Student: The target is the bacterial nitrite reductase [NAD(P)H] small subunit: MSQDWQALCLRRDLVAHSGVVAWLDGQQIALFYLPEDEAVYAVGNRDPRSGANVIGRGILGRMAGELVVASPLYKQHFRLRDGSCVEQPAEHLPAWPARLNGETVEVCFTA

The starting binder is a nanobody, numbered sequentially along its chain: QLQLQESGPGLVKPSETLSLTCTVSGGPVSSSDTLNGWIRQPPGKGLEWIGHIYSSGSTNYNPSLENRVTISVDTSKNQFSLKLSSVTAADTAVYYCARVEFISSGRSARRYRGQGTLVTVSS

Predicted complex (target, then binder):
């Protein structure tokens, strides 16, 4: 499969240990930033249970050593690595590889 | 509206330097918070990011290519360029110039891509 790295926003737009929302082609992408690791994670902003665009406002935590975000509405936990839901295996967020590249934040989309 | 157009030789001999230029029309090549860069697609394969140059002049290159890549800007000609040294057949690809203009207040961007130019590395 082809891979296409897209620059979403600037590094300075990120908020440490928190989510921000960026837009690409009308799609809302929630970005979570851990500066100690130079790590950024990208998942969909739409909560699959409610349909509300709120994931970027979620609180980061760890469950069984994995980094998760808690949905603000129903408190289900999504793994930032792959978007899978801890409590409901059938629910997921889209998740994309993401990186910091100089002054920019990039995500990788599969064509 | 802003447009990008690749130009340069379509055939390059092994061990030589591939040199491409992207002409920007409908706007300045450098403006606040922009990236200008290059991607390529080898035949039958996916897109590969080559590198970019940010409006500050900072460059970032694909680590697998970085010792062979130079990206630069010529504001007097409203162009940016790619030089890829010591080419082999593996460098045969369609090369695209690309540009991203960031809109930080909305965490969004405008994206531009040229139509692409095939470069074949062959003796």
């Amino acid at each position: 499969m082809s891979q296409d790295w897209q620059a979403l926003c600037l590094r300075r737009d990120l908020v440490a240990h928190s989510g921000v929302v960026a837009w690409l082609d009308g799609q809302q992408i929630a970005l979570f930033y851990l500066p100690e690791d130079e790590a950024v994670y990208a998942v969909g902003n739409r909560d699959p249970r409610s349909g509300a665009n709120v994931i970027g406002r979620g609180i980061l935590g760890r469950m069984a050593g994995e980094l998760v975000v808690a949905s603000p509405l129903y408190k289900q936990h999504f793994r930032l690595r792959d978007g899978s839901c801890v409590e409901q295996p059938a629910e997921h967020l889209p998740a994309w590889p993401a990186r910091l590249n100089g002054e920019t934040v990039e995500v990788c989309f599969t064509a | 509206q802003l447009q990008l157009q690749e130009s340069g030789p379509g055939l390059v001999k092994p061990s030589e330097t591939l040199s491409l230029t992207c002409t920007v029309s409908g706007g300045p090549v450098s403006s606040s918070d922009t990236l200008n860069g290059w991607i390529r697609q080898p035949p039958g394969k996916g897109l590969e990011w080559i590198g970019h140059i940010y409006s500050s002049g900072s460059t970032n290159y694909n680590p697998s290519l970085e010792n062979r890549v130079t990206i630069s800007v010529d504001t007097s000609k409203n162009q940016f360029s790619l030089k890829l040294s010591s080419v082999t057949a593996a460098d045969t690809a369609v090369y695209y110039c690309a540009r991203v203009e960031f809109i930080s207040s909305g965490r969004s961007a405008r994206r531009y891509r040229g139509q692409g130019t095939l470069v074949t590395v062959s003796s």

Tutor: Every structure and binding outcome here is a prediction, with no experimental measurement behind it.

Student: Which better describes the binder mutant S104->R + G106->I: stronger than the starting design, or weaker?

Tutor: Stronger, by prediction, so it becomes the current lead. In the binder's CDR3 loop, S104 only grazes target L10, R12 and D13. Arginine packs against all three and forms a salt bridge with D13, despite the nearby positive charge of R12. Binder I106 brushes target V21, A22 and W23, where glycine brushes only W23, and binder V100 gains contact with target A7. The salt bridge is a plausible cause, but this pair doesn't separate the mutations.

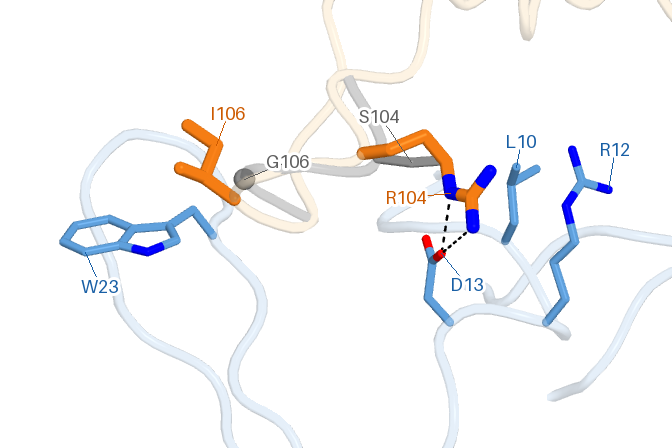
S104->R + G106->I near target L10, R12, D13 and W23, with old side chains gray, new ones orange and target residues blue. Here and below, any dashes link polar atoms that lie close in one sampled model; the discussion ignores those that don't recur across predictions.

Student: Is the F102->I + A109->W version a better binder than the current lead?

Tutor: No, it's predicted to be far poorer. In CDR3, binder F102 rests against target A7, L8, C9, L10 and T104, while binder A109 lightly touches A7 and L8. The mutant has no reliably modelled pose, so its contacts are unknown. Losing the ring or adding a bulky tryptophan could each be responsible.

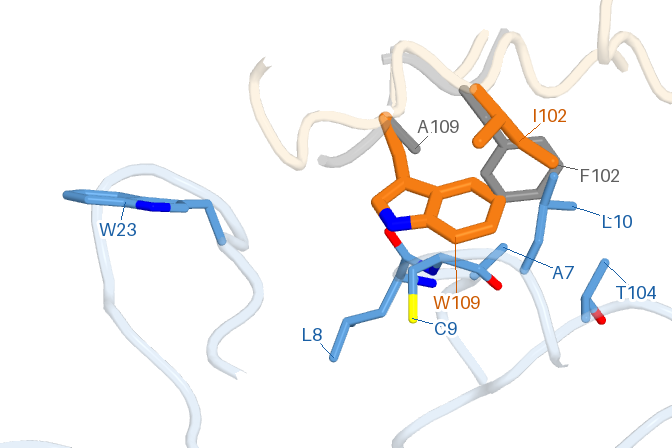
F102->I + A109->W laid onto the earlier design's pose, with target A7 to L10, W23 and T104.

Student: What is your best estimate: does F102->M + R104->E strengthen, weaken or preserve binding?

Tutor: It weakens it greatly, by this estimate, and no convincing pose emerges. Methionine replaces the flat ring on the target's strands with a flexible chain. Glutamate puts a negative charge where arginine pairs with target D13. Either could hurt, and their effects can't be separated here.

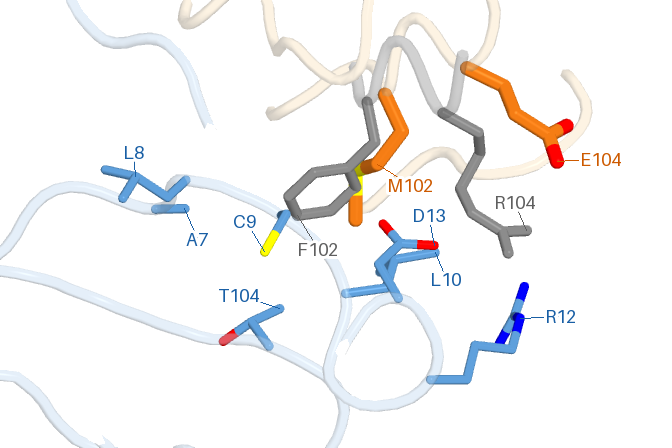
F102->M + R104->E laid onto the earlier design's pose, with target A7 to L10, R12, D13 and T104.

Student: Is S108->G + R111->K stronger or weaker than the current lead?

Tutor: Weaker, in the prediction. Binder position 108 skims target L8 and W23 either way. Further along CDR3, R111 packs against target Q6 and hydrogen-bonds to it and to the backbone of target A7. Lysine keeps only the Q6 bond, and binder R107 loses contact with target C9. Lysine's shorter reach may matter, as may a loop loosened by glycine.

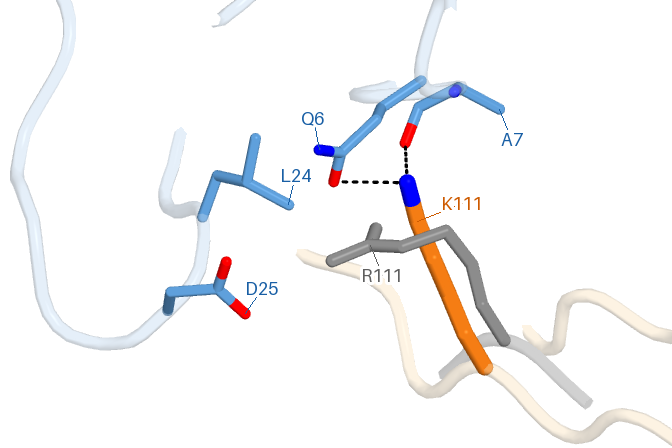
R111->K beside target Q6, A7, L24 and D25.

Student: Does R104->F make a better binder than the current lead?

Tutor: No, a much poorer one is predicted, with no dependable placement on the target. Phenylalanine might seem suited to target L10, but arginine also lies against the charged R12 and D13. A rigid, nonpolar ring cannot form the salt bridge and probably fits that patch badly.

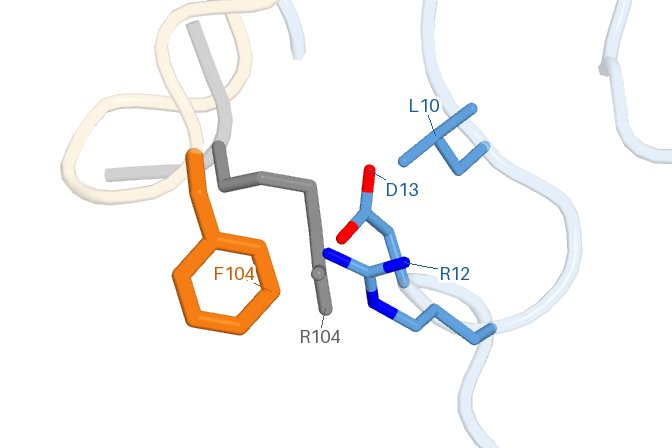
R104->F beside target L10, R12 and D13.

Student: Would you expect S55->D to strengthen, weaken or preserve binding?

Tutor: Strengthen it, by this estimate, and the mutation joins the current lead. Neither residue at this CDR2 position makes a lasting target contact, so direct contacts don't explain the gain. Next door, binder Y54 gains hydrogen bonds to target T104 and to the backbone of E103 and T104, while leaving target L10. Binder L35 also loosens from T104. The aspartate may act indirectly by shifting how Y54 sits.

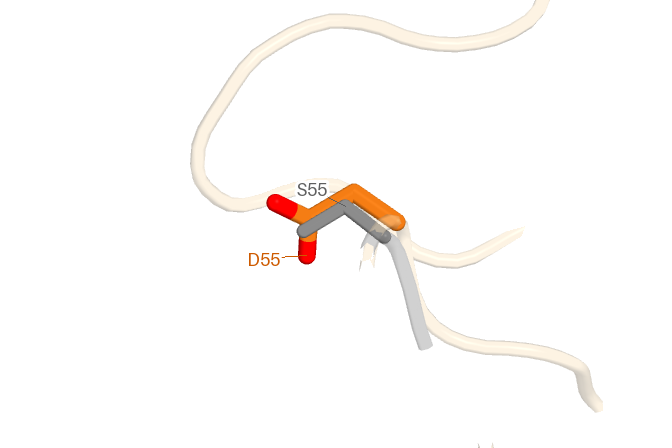
S55->D, with no target residue close enough to be drawn.

Student: Which describes F102->I alone: stronger than the current lead, or weaker?

Tutor: Far weaker, as modelled. Isoleucine still meets target C9 and L10 but gives up A7, L8 and T104, and binder Y54 loses its bond to the T104 backbone. Being hydrophobic seems insufficient here: the broad ring spans a surface that a shorter, branched chain can't cover.

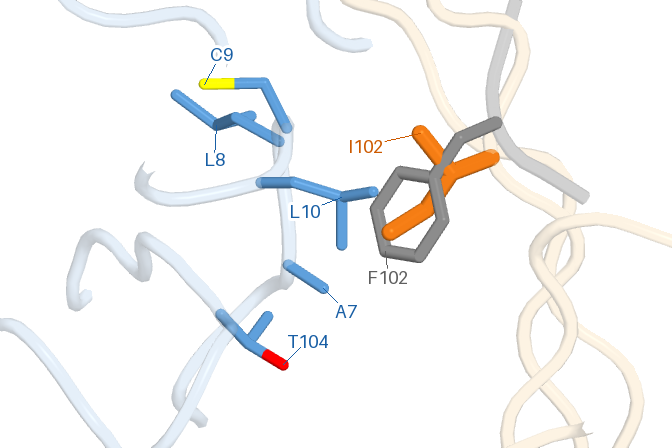
F102->I beside target A7 to L10 and T104.

Student: Is the R104->W mutant better than the current lead?

Tutor: No, its predicted binding is far poorer, and its pose is too uncertain to read contacts from. Tryptophan is large, like arginine, but has neither its flexibility nor a charge to pair with target D13. As with phenylalanine, bulk appears to be no substitute.

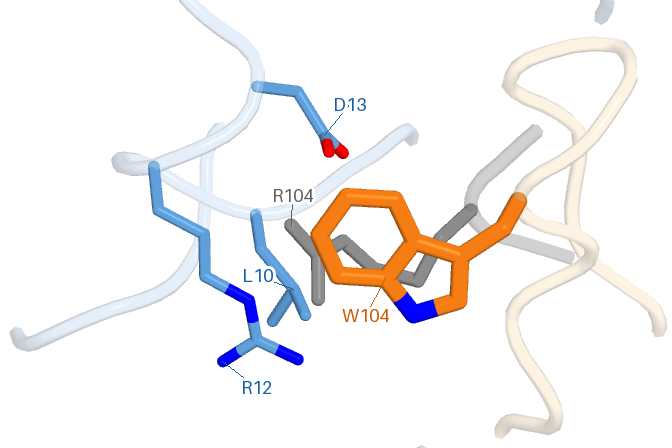
R104->W beside target L10, R12 and D13.

Student: Does R111->Y strengthen, weaken or preserve binding?

Tutor: It weakens it, by this estimate. In the current lead, binder R111 bonds to the backbone of target A7 and forms a salt bridge with target D25. Tyrosine retains the backbone bond and adds packing against target A7 and L24, which apparently doesn't repay the lost charge pairing.

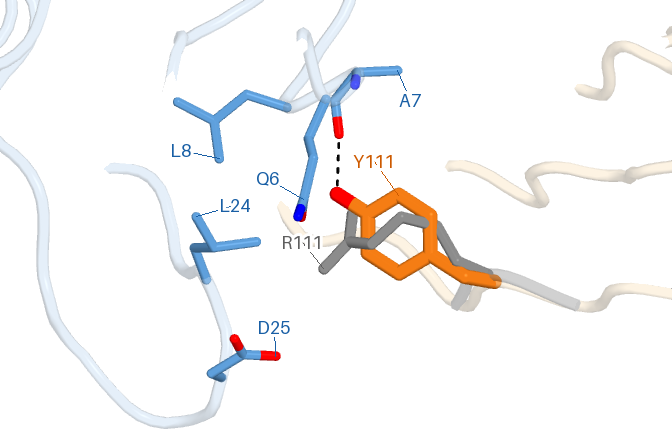
R111->Y beside target Q6, A7, L8, L24 and D25.

Student: Is the reversal R104->S stronger or weaker than the current lead?

Tutor: Weaker, according to the prediction. Serine hydrogen-bonds to target D13 but lacks arginine's salt bridge and packing, although binder D33 now contacts target L10. Since binder I106 stays, this isolates a benefit from arginine. The drop is smaller than with either aromatic, suggesting that the patch tolerates a small polar group better than a ring.

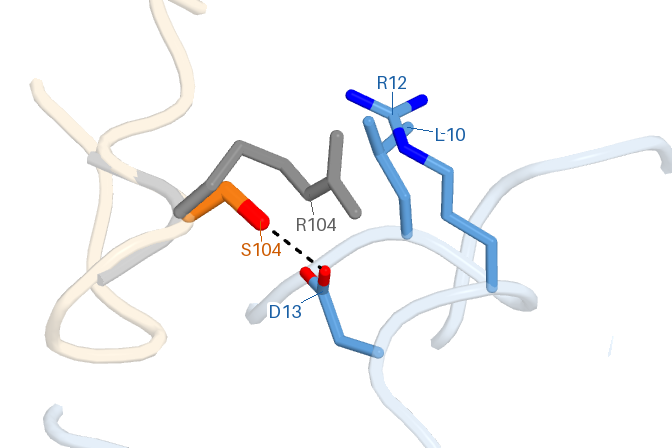
R104->S beside target L10, R12 and D13.

Student: Does F102->T give a better binder than the current lead?

Tutor: No, it's computed to be much poorer, and no trustworthy pose is found. Threonine is small, branched and partly polar, so it probably can't cover the surface from target A7 to L10 and T104 as phenylalanine does.

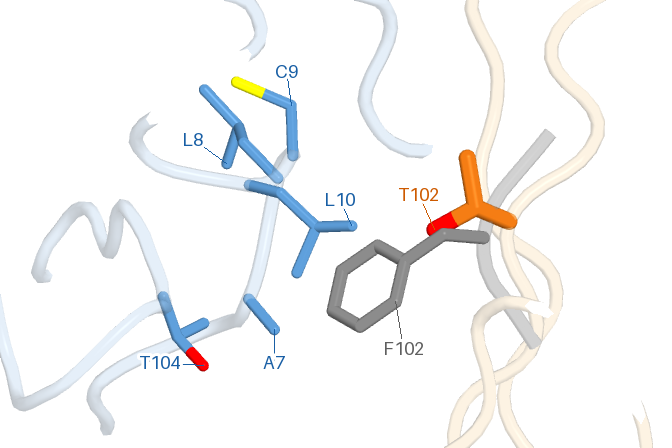
F102->T laid onto the earlier design's pose, with target A7 to L10 and T104.

Student: What is your estimate for R111->W: binding strengthened, weakened or preserved?

Tutor: Greatly weakened, by this estimate. Both the salt bridge to target D25 and the bond to the target A7 backbone disappear, leaving a glancing touch on A7. Tyrosine keeps that backbone bond, which may be why it costs less.

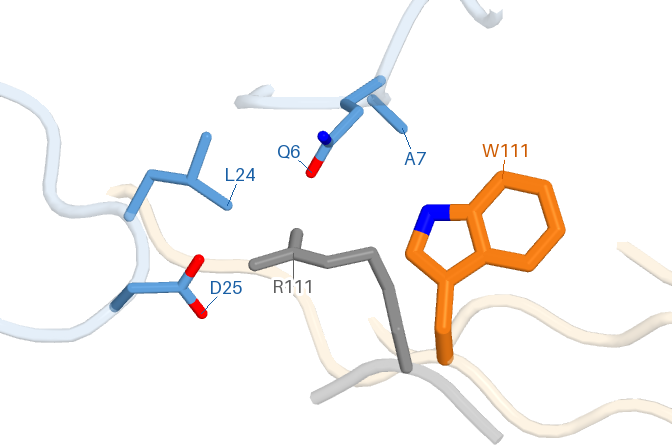
R111->W beside target Q6, A7, L24 and D25.

Student: Is D33->M + R111->W a stronger binder than the current lead, or a weaker one?

Tutor: A far weaker one, as predicted. In CDR1, binder D33 forms a salt bridge with target R12, which methionine trades for packing against target L10. Tryptophan again loses arginine's polar links, this time just grazing target Q6. Because R111->W is so costly alone, the effect of D33->M remains unclear.

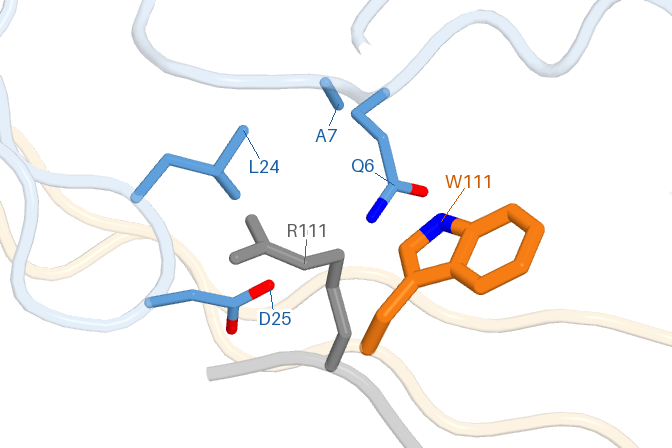
R111->W in the double mutant, beside target Q6, A7, L24 and D25.

Student: Is the P28->S + L35->Y version better than the current lead?

Tutor: Yes, it's predicted to bind better, and both CDR1 mutations are carried forward. Binder position 28 has no stable target contact before or after. Binder L35 hardly reaches target T104, whereas tyrosine packs against it, though binder F102 loses contact with target L8. The longer side chain may fill a gap, but replacing proline could also help by changing the loop's shape.

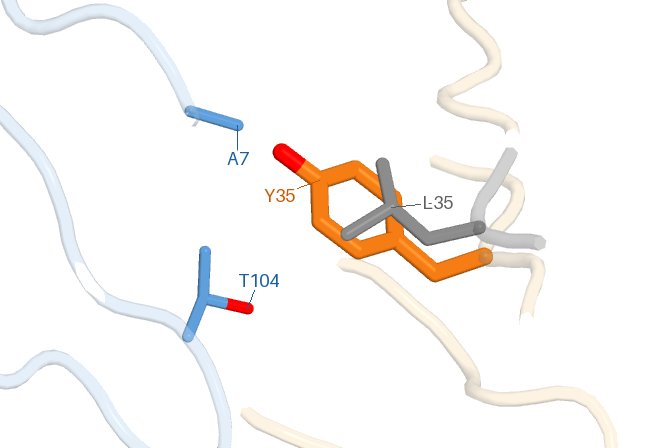
L35->Y beside target A7 and T104.

Student: Would R107->Q + R111->K strengthen, weaken or preserve binding?

Tutor: Preserve it, by this estimate, so the current lead stays. At binder position 107 in CDR3, glutamine loses arginine's contacts with target V21 but keeps the packing against C9, D13, V20 and A22 and the backbone-to-backbone bond with W23. Binder K111 loses the salt bridge to target D25, keeps the bond to Q6, and gains packing and a backbone bond at A7.

Elsewhere, binder D33 gains contact with target L10, while binder Y35 and W49 lose their packing against target T104 and N101, respectively. Neither arginine's charge seems indispensable in this combination, though opposing effects could be cancelling.

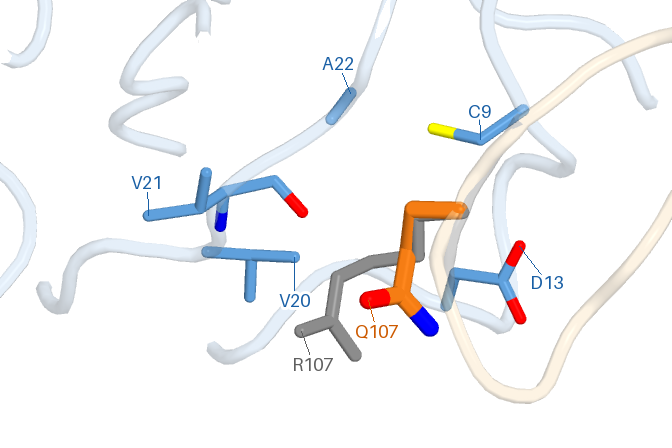
R107->Q beside target C9, D13, V20, V21 and A22.

Student: Which describes I106->V + R111->L: stronger than the current lead, or weaker?

Tutor: Much weaker, by prediction, and the binder sits differently. Its residue 106 moves from the edge of target V21 to W23 over to target R57. Its residue 111 leaves target Q6 and D25 to pack against C9, D13, V20 and A22, with backbone bonds to V21 and W23. That is roughly the place of binder R107 in the current lead. Losing the polar links at 111 may let the loop slip, but neither mutation is isolated.

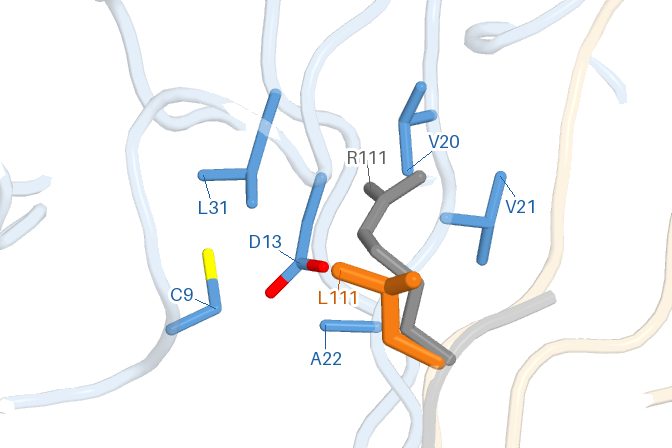
R111->L with the old binder laid onto the new pose, near target C9, D13, V20 to A22 and L31.

Student: Does Y54->N + I106->M bind better than the current lead?

Tutor: No, it's predicted to bind far more poorly. Binder Y54 packs against target E103 and bonds to T104 and both residues' backbones, whereas asparagine only hydrogen-bonds to E103. Binder position 106 remains in faint contact with target V21 and W23. Binder Y35 picks up target L10 and E103, but binder N60 loses its bond to the target N101 backbone, and binder R107 loses target C9. The missing tyrosine is the likelier cause, though methionine may contribute.

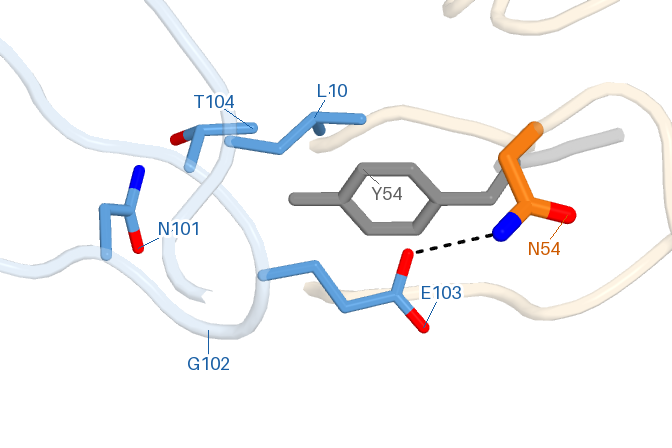
Y54->N beside target L10 and N101 to T104.

Student: Which design is best overall?

Tutor: The one carrying P28->S + L35->Y + S55->D + S104->R + G106->I: QLQLQESGPGLVKPSETLSLTCTVSGGSVSSSDTYNGWIRQPPGKGLEWIGHIYDSGSTNYNPSLENRVTISVDTSKNQFSLKLSSVTAADTAVYYCARVEFIRSIRSARRYRGQGTLVTVSS

It is predicted to bind far better than the starting design, and its interface is modelled with confidence.

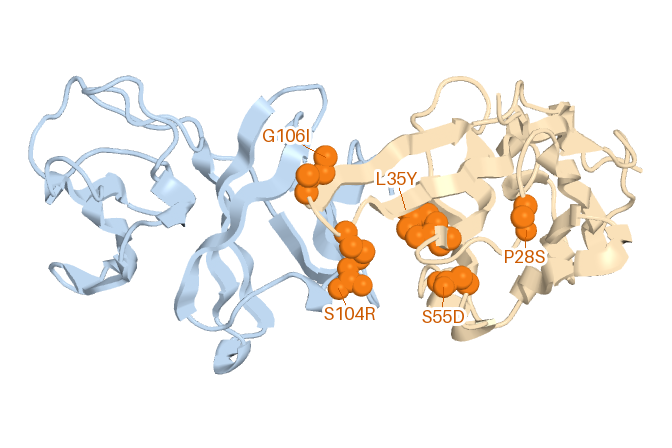
The whole final complex, with the target pale blue, the binder pale orange and side chains that differ from the start as orange spheres.

Student: What does this target want from a binder?

Tutor: The predictions favor a CDR3 with phenylalanine at 102 to cover target A7, C9, L10 and T104, arginine at 104 to pair with target D13, and arginine at 111 to reach target Q6 and D25. Binder position 107 supplies packing and a backbone bond to target W23, and glutamine serves there when paired with lysine at 111.

Around that core, they favor binder D55, alongside Y54 bonding to target E103 and T104, and binder Y35 against T104, introduced together with S28. Binder D33 pairs with target R12, and binder W49 and N60 meet target N101, though their individual worth is untested.

On the binder, the predictions argue against smaller, nonaromatic side chains at 102, against aromatic rings or serine at 104, and against aromatic replacements at 111, especially tryptophan.